The target is a bacterial nucleotidyltransferase domain-containing protein.

Target sequence: MAHGIQPGDIRYIINTLAKFPEVEKASIFGSRALGNFKKGSDIDLALHGDKVNFTTIAHVKDLLQEDSPMPYLFDVVDYTHCQSEELKNHIDQFGQTIYTK

Starting minibinder: PLLLPRRFSLASDDDEEHRELMDGVQRLHAEFGGSVPYEELLAFYEANVVGFDAADREILAAADKNKNGRLSLKEMHRAFKRLLRRARSQ

In silico complex, binder last:
């Protein structure tokens, strides 16, 4: 509820992520995780896993955004290999885990 | 064209308005049982979306990657998302 995403859509996201064994965990972050999202904000999704790579990120985004009937735009990032300490700290502090392998 | 209960703005911040519009796209696809003629999808958007303009029409036309005058469901989903992206960038 804090992230404003319907439960059925969360299930769709989880089912999609389960197709990627390299994804160990996924979290909602950004304005939706903070509860101060603007209407129409992207869904910011962080993927965790030592084997997550650019192909993983691109494929997940394509399945959730381009190949889905959900009405959202997604921003998908690789938490594990991210070089931004600020972003990692935000996800660590405010991220809402929605999926664990 | 398929008419929805009300007209929608692509610039709306309401996810449920966007879901209603996407549901309309899905219903149009079901009516044709497959790919949808470009002109039918265009008529749908022009009837149901406030301020659907020439740039929006170009996005729709570009979604027909094989240029056969028809859009698959995947192409229609992609077109919808690109329309949303443009509206948010305005």
């Amino acid at each position: 509820m804090a992230h404003g995403i319907q439960p059925g859509d969360i299930r769709y996201i989880i089912n999609t992520l389960a197709k990627f064994p390299e994804v160990e965990k996924a979290s909602i972050f950004g304005s939706r995780a903070l509860g101060n999202f603007k209407k129409g904000s992207d869904i910011d999704l962080a993927l965790h896993g030592d084997k997550v790579n650019f192909t993983t990120i691109a494929h997940v985004k394509d399945l959730l955004q381009e190949d889905s009937p959900m009405p959202y735009l997604f921003d998908v990032v690789d938490y594990t290999h991210c070089q931004s300490e600020e972003l990692k700290n935000h996800i660590d502090q405010f991220g809402q885990t929605i999926y664990t392998k | 064209p398929l008419l929805l209960p009300r007209r929608f703005s692509l610039a709306s911040d309401d996810d449920e308005e966007h879901r209603e519009l996407m549901d309309g796209v899905q219903r149009l696809h079901a009516e044709f049982g497959g790919s949808v003629p470009y002109e039918e999808l265009l008529a749908f958007y022009e009837a149901n979306v406030v301020g659907f303009d020439a740039a929006d029409r170009e996005i729709l036309a570009a979604a027909d990657k094989n240029k056969n005058g028809r859009l698959s469901l995947k192409e229609m989903h992609r077109a919808f998302k690109r329309l949303l992206r443009r509206a948010r960038s305005q």

All structures and effects described here are computed, and none is measured by experiment.

The first design puts asparagine in place of Arg19, in helix 1 of the starting binder, which serves as the initial reference. The arginine forms a salt bridge with target Asp9, packs against Pro71 and hydrogen-bonds to Tyr72. Predicted affinity comes out far behind the reference. No reliable pose emerges, probably because a short, neutral amide cannot replace the long, charged link to Asp9.

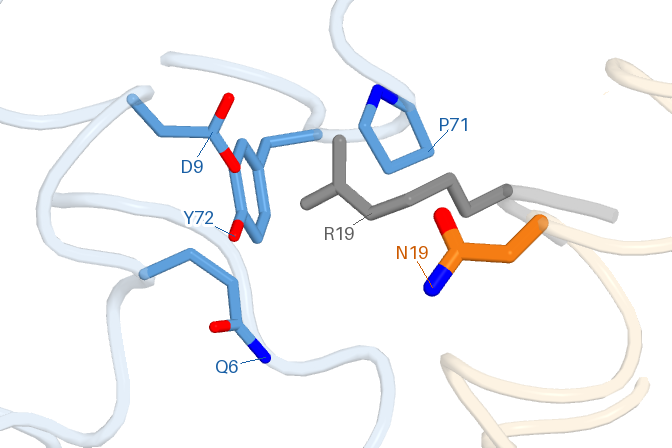
Asparagine (orange) in place of Arg19 (gray), with target Gln6, Asp9, Pro71 and Tyr72 (blue). Here and below, any dashes link polar atoms that lie close in one sampled model; only those that persist from model to model count as bonds in the text.

Next, helix 1 takes phenylalanine in place of Asp15 and arginines in place of His18 and Gln26. Asp15 pairs with target Arg32 and rests on Tyr72, while His18 and Gln26 only graze target Pro71 and Pro69, respectively. In the model, this looks like a worse binder than the reference. Its placement is uncertain, and no single mutation can be blamed.

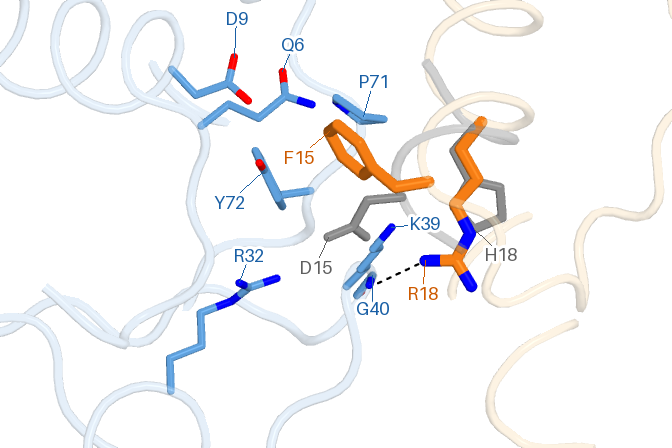
Phenylalanine at 15 and arginine at 18, near target Arg32, Gly40, Pro71 and Tyr72.

In helix 4, glutamine goes in place of Lys81, which hydrogen-bonds to the backbone of target Gln65, Ser68 and Met70 and packs against Gln65 and Leu73. The design is predicted to perform far worse than the reference. It has no dependable pose. Lysine's charged tip likely gathers backbone carbonyls in a way that a neutral amide cannot.

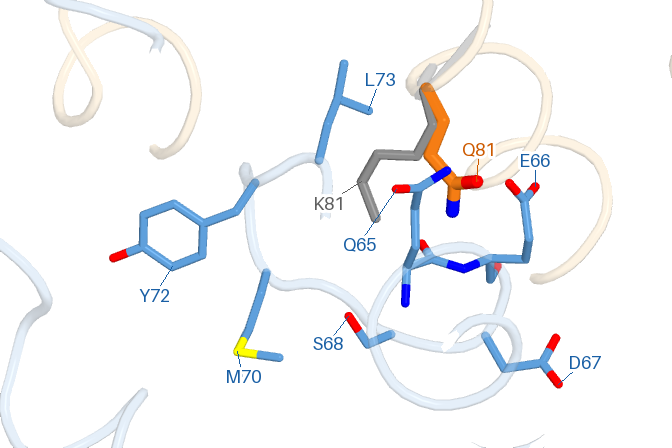
Glutamine in place of Lys81, overlaid on the reference pose with target Gln65, Ser68 and Met70.

Another design has leucine in place of the same backbone-binding Lys81. Computed target engagement is greatly reduced, and the pose is again unresolved. Leucine offers nonpolar surface but no side-chain hydrogen bonds, so packing alone appears insufficient here.

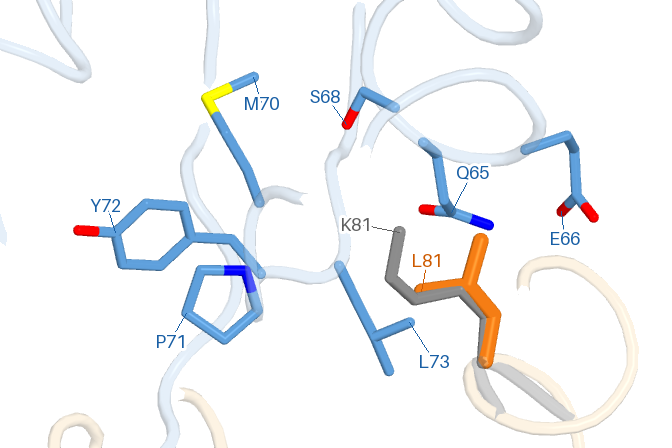
Leucine in place of Lys81, overlaid on the reference pose with target Gln65, Met70 and Leu73.

Arginine in place of loop residue Asp13 comes with glutamine in place of Lys74 and aspartate in place of Arg78, both in helix 4. Asp13 makes a backbone hydrogen bond with target Gly40, Lys74 pairs with target Asp67, and Arg78 lies against target Glu66. Following these mutations, predicted binding drops sharply. No convincing complex forms. Lost positive charge beside an acidic patch is a plausible cause, though the mutations are not separated.

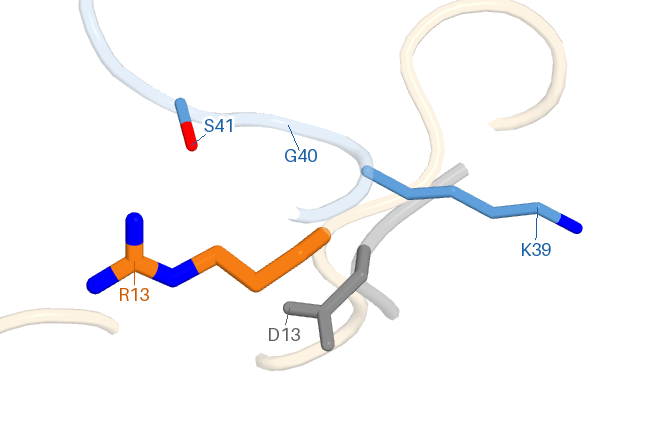
Arginine in place of Asp13, beside target Lys39, Gly40 and Ser41.

Lysine goes in place of Arg78, the neighbor of target Glu66. Predicted affinity comes out about even with the reference, which is kept. Lysine packs against Glu66 too, suggesting that either long, basic side chain serves.

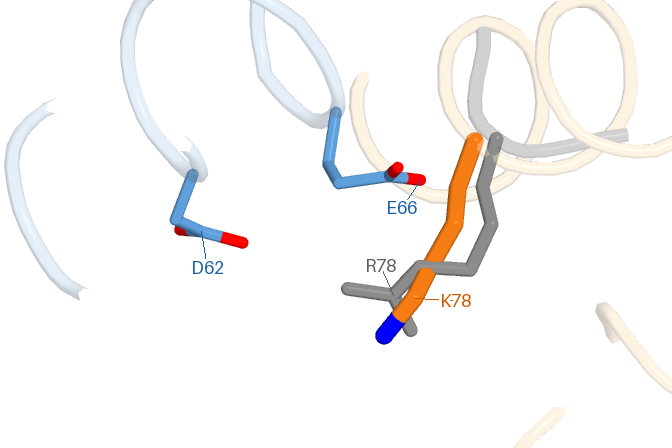
Lysine in place of Arg78, with target Asp62 and Glu66.

Back in helix 1, leucine goes in place of Arg19, the partner of target Asp9, Pro71 and Tyr72. The modelled design looks like a much worse binder than the reference. It finds no settled pose. Leucine could suit a proline ring, but like asparagine it lacks the reach and charge to pair with Asp9.

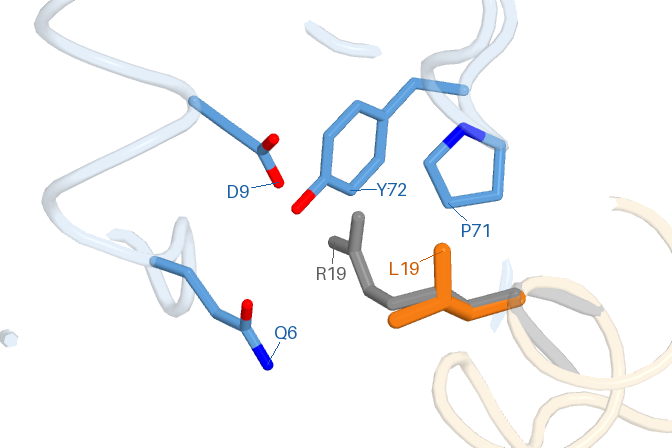
Leucine in place of Arg19, overlaid on the reference pose with target Asp9, Pro71 and Tyr72.

The next design has glutamine in place of Glu16, tryptophan in place of Arg78 and serine in place of Arg88. Glu16 hydrogen-bonds to target Gln6, and Arg78 touches target Glu66. Arg88, in helix 4, pairs with target Asp42, bonds to the Gly40 backbone and packs against Leu73. The design is predicted to perform worse than the reference. Its pose is unreliable. Serine cannot keep the salt bridge, but the other mutations may also contribute.

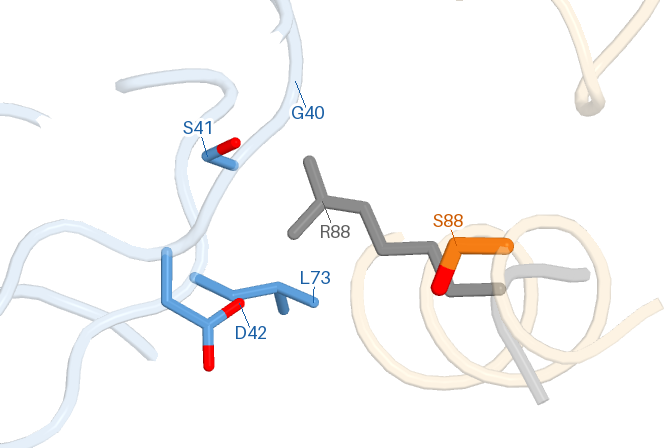
Serine in place of Arg88, with target Gly40, Asp42 and Leu73.

Glutamate in place of Asp13, valine in place of Gln26 and glutamine in place of Arg78 alter residues that meet target Gly40, Pro69 and Glu66, respectively. Computed engagement is reduced relative to the reference. Without a trustworthy pose the cause stays open, although position 78 again loses its positive charge.

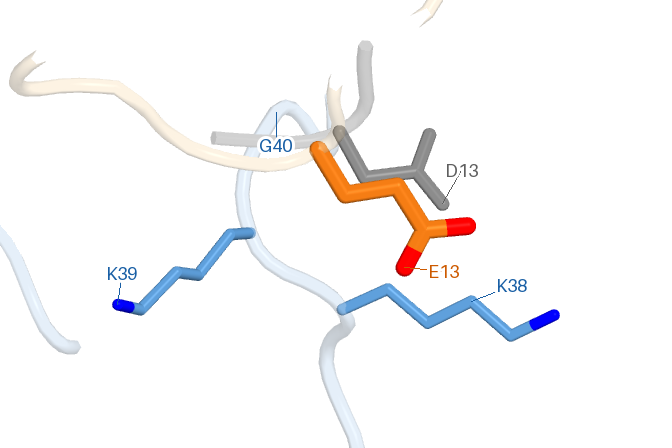
Glutamate in place of Asp13, beside target Lys38, Lys39 and Gly40.

Phenylalanine in place of Asp15 and arginine in place of His18 return, now with phenylalanine in place of Met22. In this stretch of helix 1, Asp15 meets target Arg32 and Tyr72, His18 skims Pro71, and Met22 rests on Pro69. Following these mutations, predicted binding is enhanced, and the design becomes the reference.

Phe15 packs against target Arg32, Asp42 and Tyr72. Arg18 pairs with target Asp42, lies against Pro71 and bonds to its backbone. Phe22 covers target Pro69, Met70 and Pro71, and binder Phe80 now also reaches Pro71. Binder Asp13 and Arg88 lose their hydrogen bonds to Gly40, and Arg88 leaves Leu73. Aromatic rings pack well on proline, so broader coverage of this target loop probably outweighs the losses.

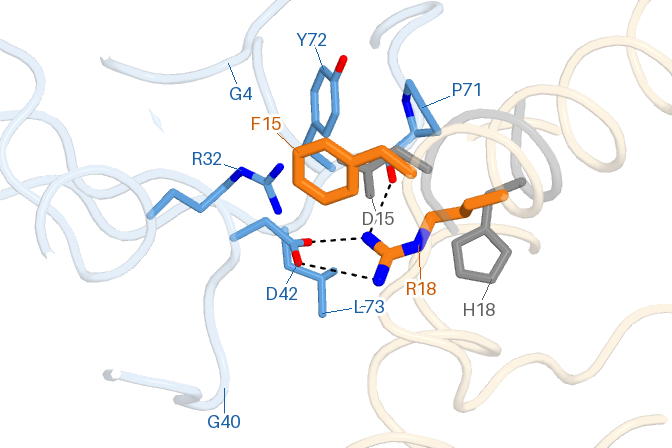
Phenylalanine at 15 and arginine at 18, with target Arg32, Asp42, Pro71 and Tyr72.

On this background, serine goes in place of Lys81, which still bonds to the backbone of target Gln65, Ser68 and Met70. Predicted affinity falls far behind the reference. No clear pose remains. Serine is polar but presumably too short, and it lacks charge, as glutamine and leucine do.

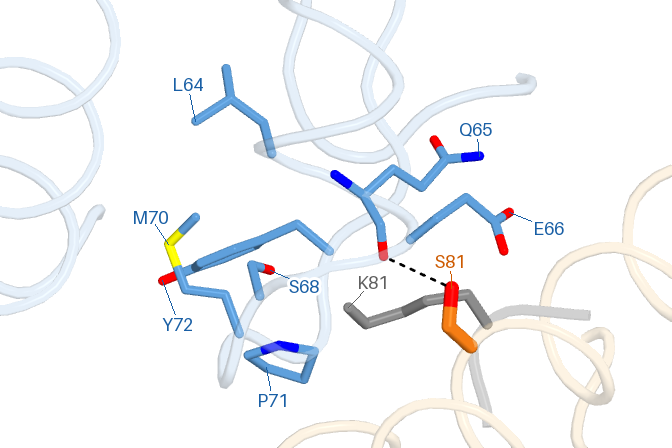
Serine in place of Lys81, with target Gln65, Ser68 and Met70.

Leucine goes in place of Phe80, the helix 4 residue resting on target Pro71. In the model, it looks like a worse binder than the reference. Leu80 makes no consistent target contact. Binder Phe15 shifts from Arg32 and Asp42 toward Lys39 and Pro71, and binder Arg18 loses its salt bridge to Asp42. The larger ring may cover Pro71 better or support neighboring binder side chains.

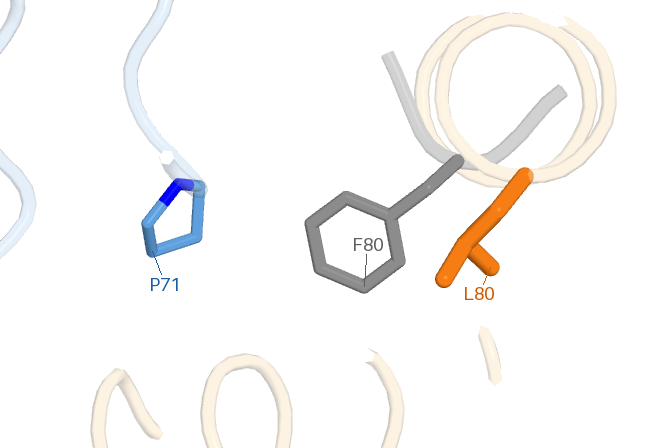
Leucine in place of Phe80, with target Pro71.

Arginine in place of Gln26, which only brushes target Pro69, is now tried alone. The design is predicted to perform better and becomes the reference. Arg26 packs against Pro69, probably helped by its length. Binder Asp13 meets target Lys38, and binder Phe15 trades Arg32 and Asp42 for Lys39 and Gly40. Binder Arg18 loses its Asp42 salt bridge, so that pairing appears dispensable.

This sequence differs from the second design only by phenylalanine in place of Met22. The contrast points to Phe22 as the residue that makes the combination favorable.

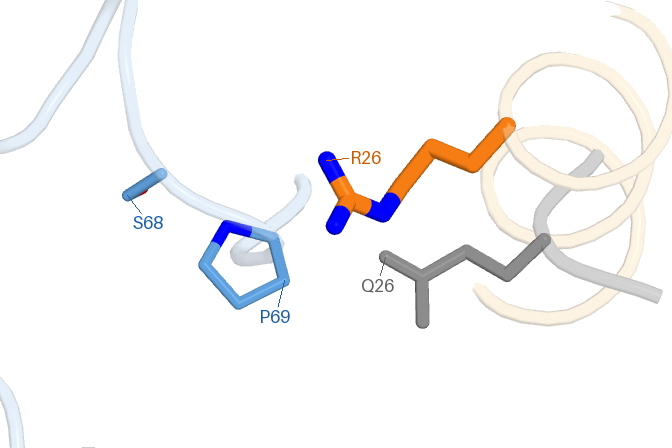
Arginine in place of Gln26, with target Ser68 and Pro69.

Glutamine in place of Arg18, tyrosine in place of Arg19 and alanine in place of Lys74 come together. Arg18 bonds to the backbone of target Gly40 and Pro71, Arg19 engages target Gln6, Asp9 and Pro71, and Lys74 pairs with target Asp62 and Asp67. Computed engagement is greatly reduced relative to the reference.

Gln18 scarcely reaches the target, and Ala74 has no lasting contact. Tyr19 packs against target Pro71 and Tyr72 but offers Asp9 only a neutral hydrogen bond. Binder Arg26 leaves Pro69, while binder Arg78 picks up Asp67. The combined loss of salt bridges and backbone bonds likely outweighs the new contacts.

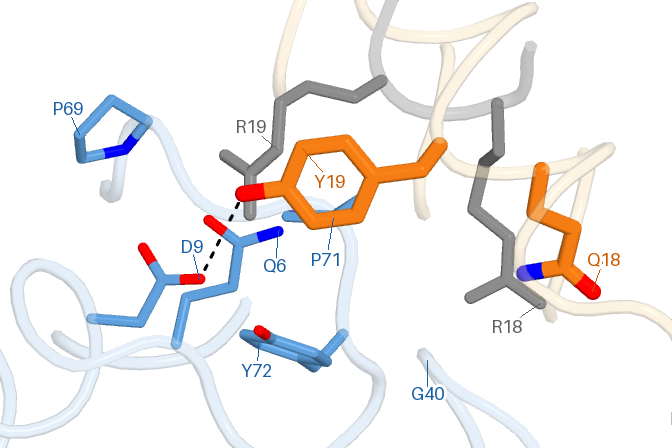
Glutamine at 18 and tyrosine at 19, with target Asp9, Gly40, Pro71 and Tyr72.

Another design has leucine in place of Glu16, isoleucine in place of Arg19 and asparagine in place of Lys74. Glu16 now only grazes target Gln6, while Arg19 and Lys74 hold their salt bridges to the target's aspartates. Following these mutations, predicted binding is sharply reduced. The pose is undetermined. The loss of Arg19 could be enough, given the earlier single mutations there.

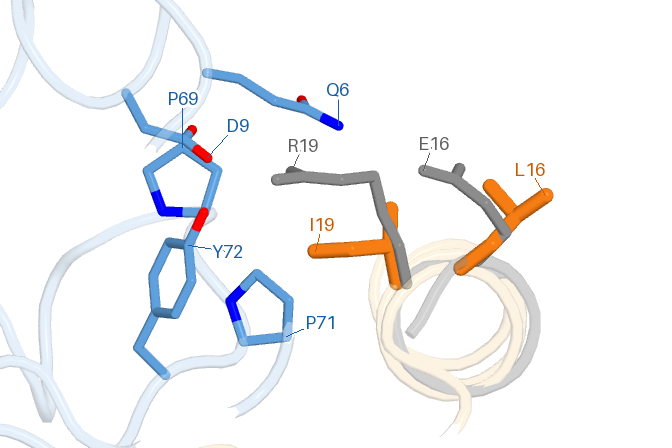
Leucine at 16 and isoleucine at 19, overlaid on the reference pose with target Gln6, Asp9 and Pro71.

Alanine goes in place of Ser12, a loop residue with no persistent target contact. Predicted affinity comes out ahead, and this design becomes the reference. Ala12 also stays clear of the target, and binder Asp13 loses its contact with target Lys38. The contacts do not explain the gain.

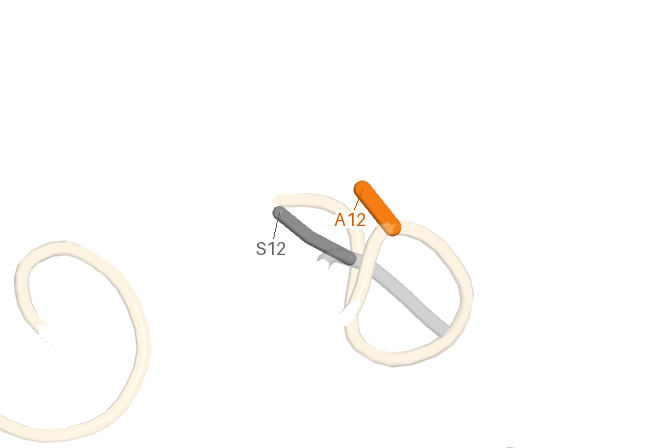
Alanine in place of Ser12, with no target residue close enough to show.

Methionine in place of Phe15 comes with lysine in place of Phe22 and arginine in place of Lys81. Phe15 covers target Lys39, Gly40, Pro71 and Tyr72, and Phe22 covers target Pro69 through Pro71. Lys81 now bonds to the backbone of target Gln65, Met70 and Tyr72. The modelled design looks like a far worse binder than the reference. It has no credible pose. Lost aromatic packing, a bulkier charged group at 81, or both could be responsible.

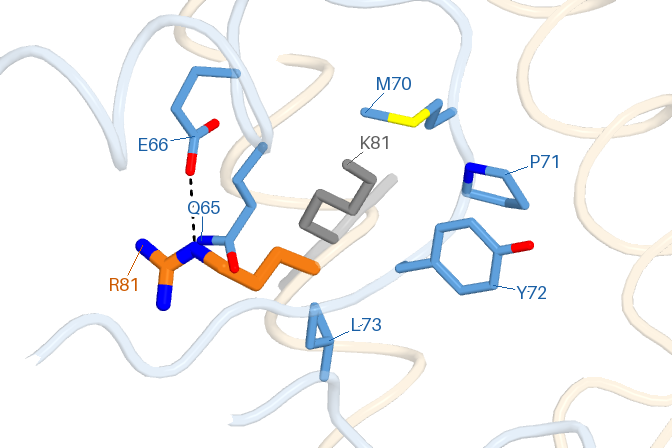
Arginine in place of Lys81, among target Gln65, Met70, Tyr72 and Leu73.

Arginine in place of the backbone-binding Lys81 is also combined with glutamate in place of Phe22 and lysine in place of Arg26, both of which lie against target Pro69. The design is predicted to perform far worse than the reference. Its pose is unresolved. A charge of either sign probably suits the nonpolar patch under position 22 poorly, but both designs also carry Arg81, so the effects cannot be separated.

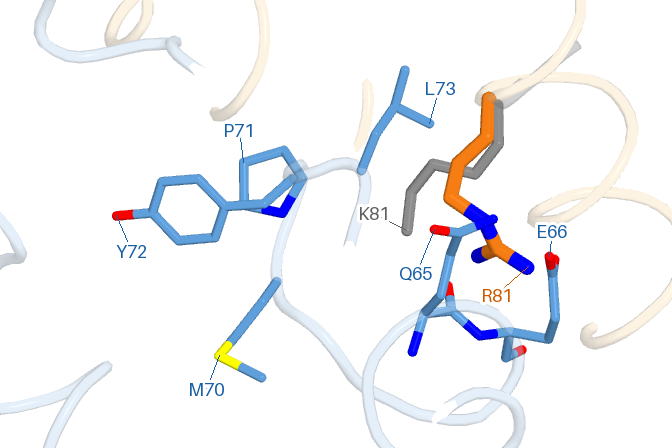
Arginine in place of Lys81, overlaid on the reference pose with target Gln65, Met70 and Tyr72.

The best design overall carries Ala12, Phe15, Arg18, Phe22 and Arg26. It has a confidently modelled interface and is predicted to bind far better than the starting binder.

Final sequence: PLLLPRRFSLAADDFEERRELFDGVRRLHAEFGGSVPYEELLAFYEANVVGFDAADREILAAADKNKNGRLSLKEMHRAFKRLLRRARSQ

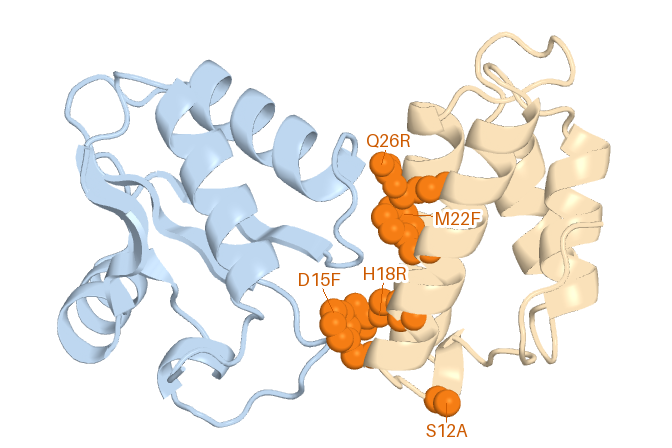
The final complex, with the target pale blue, the binder pale orange and the mutated side chains as orange spheres.

The predictions favor a binder that covers the target's Pro69 to Tyr72 loop and surrounds it with long, basic side chains. In helix 1, that means phenylalanine at 22 over the prolines, arginine at 26 against Pro69, and arginine at 19 paired with target Asp9. Phe15 and Arg18 extend the coverage toward target Gly40, though neither is tested alone.

In helix 4, the predictions favor lysine at 81 for the target's backbone carbonyls, and arginine or lysine at 78 beside target Glu66. Binder Lys74 and Arg88 pair with target Asp62 and Asp42 and change only within combinations that lose ground. Binder Leu84 and Arg85 rest on target Leu73. Phenylalanine is preferred to leucine at 80, and alanine to serine at 12, although neither is a steady contact in the final model.

The predictions argue most clearly against neutral replacements for Arg19 or Lys81. With less certainty, they also disfavor charge at 22 and the removal of positive charge facing the target's Asp62, Glu66 and Asp67.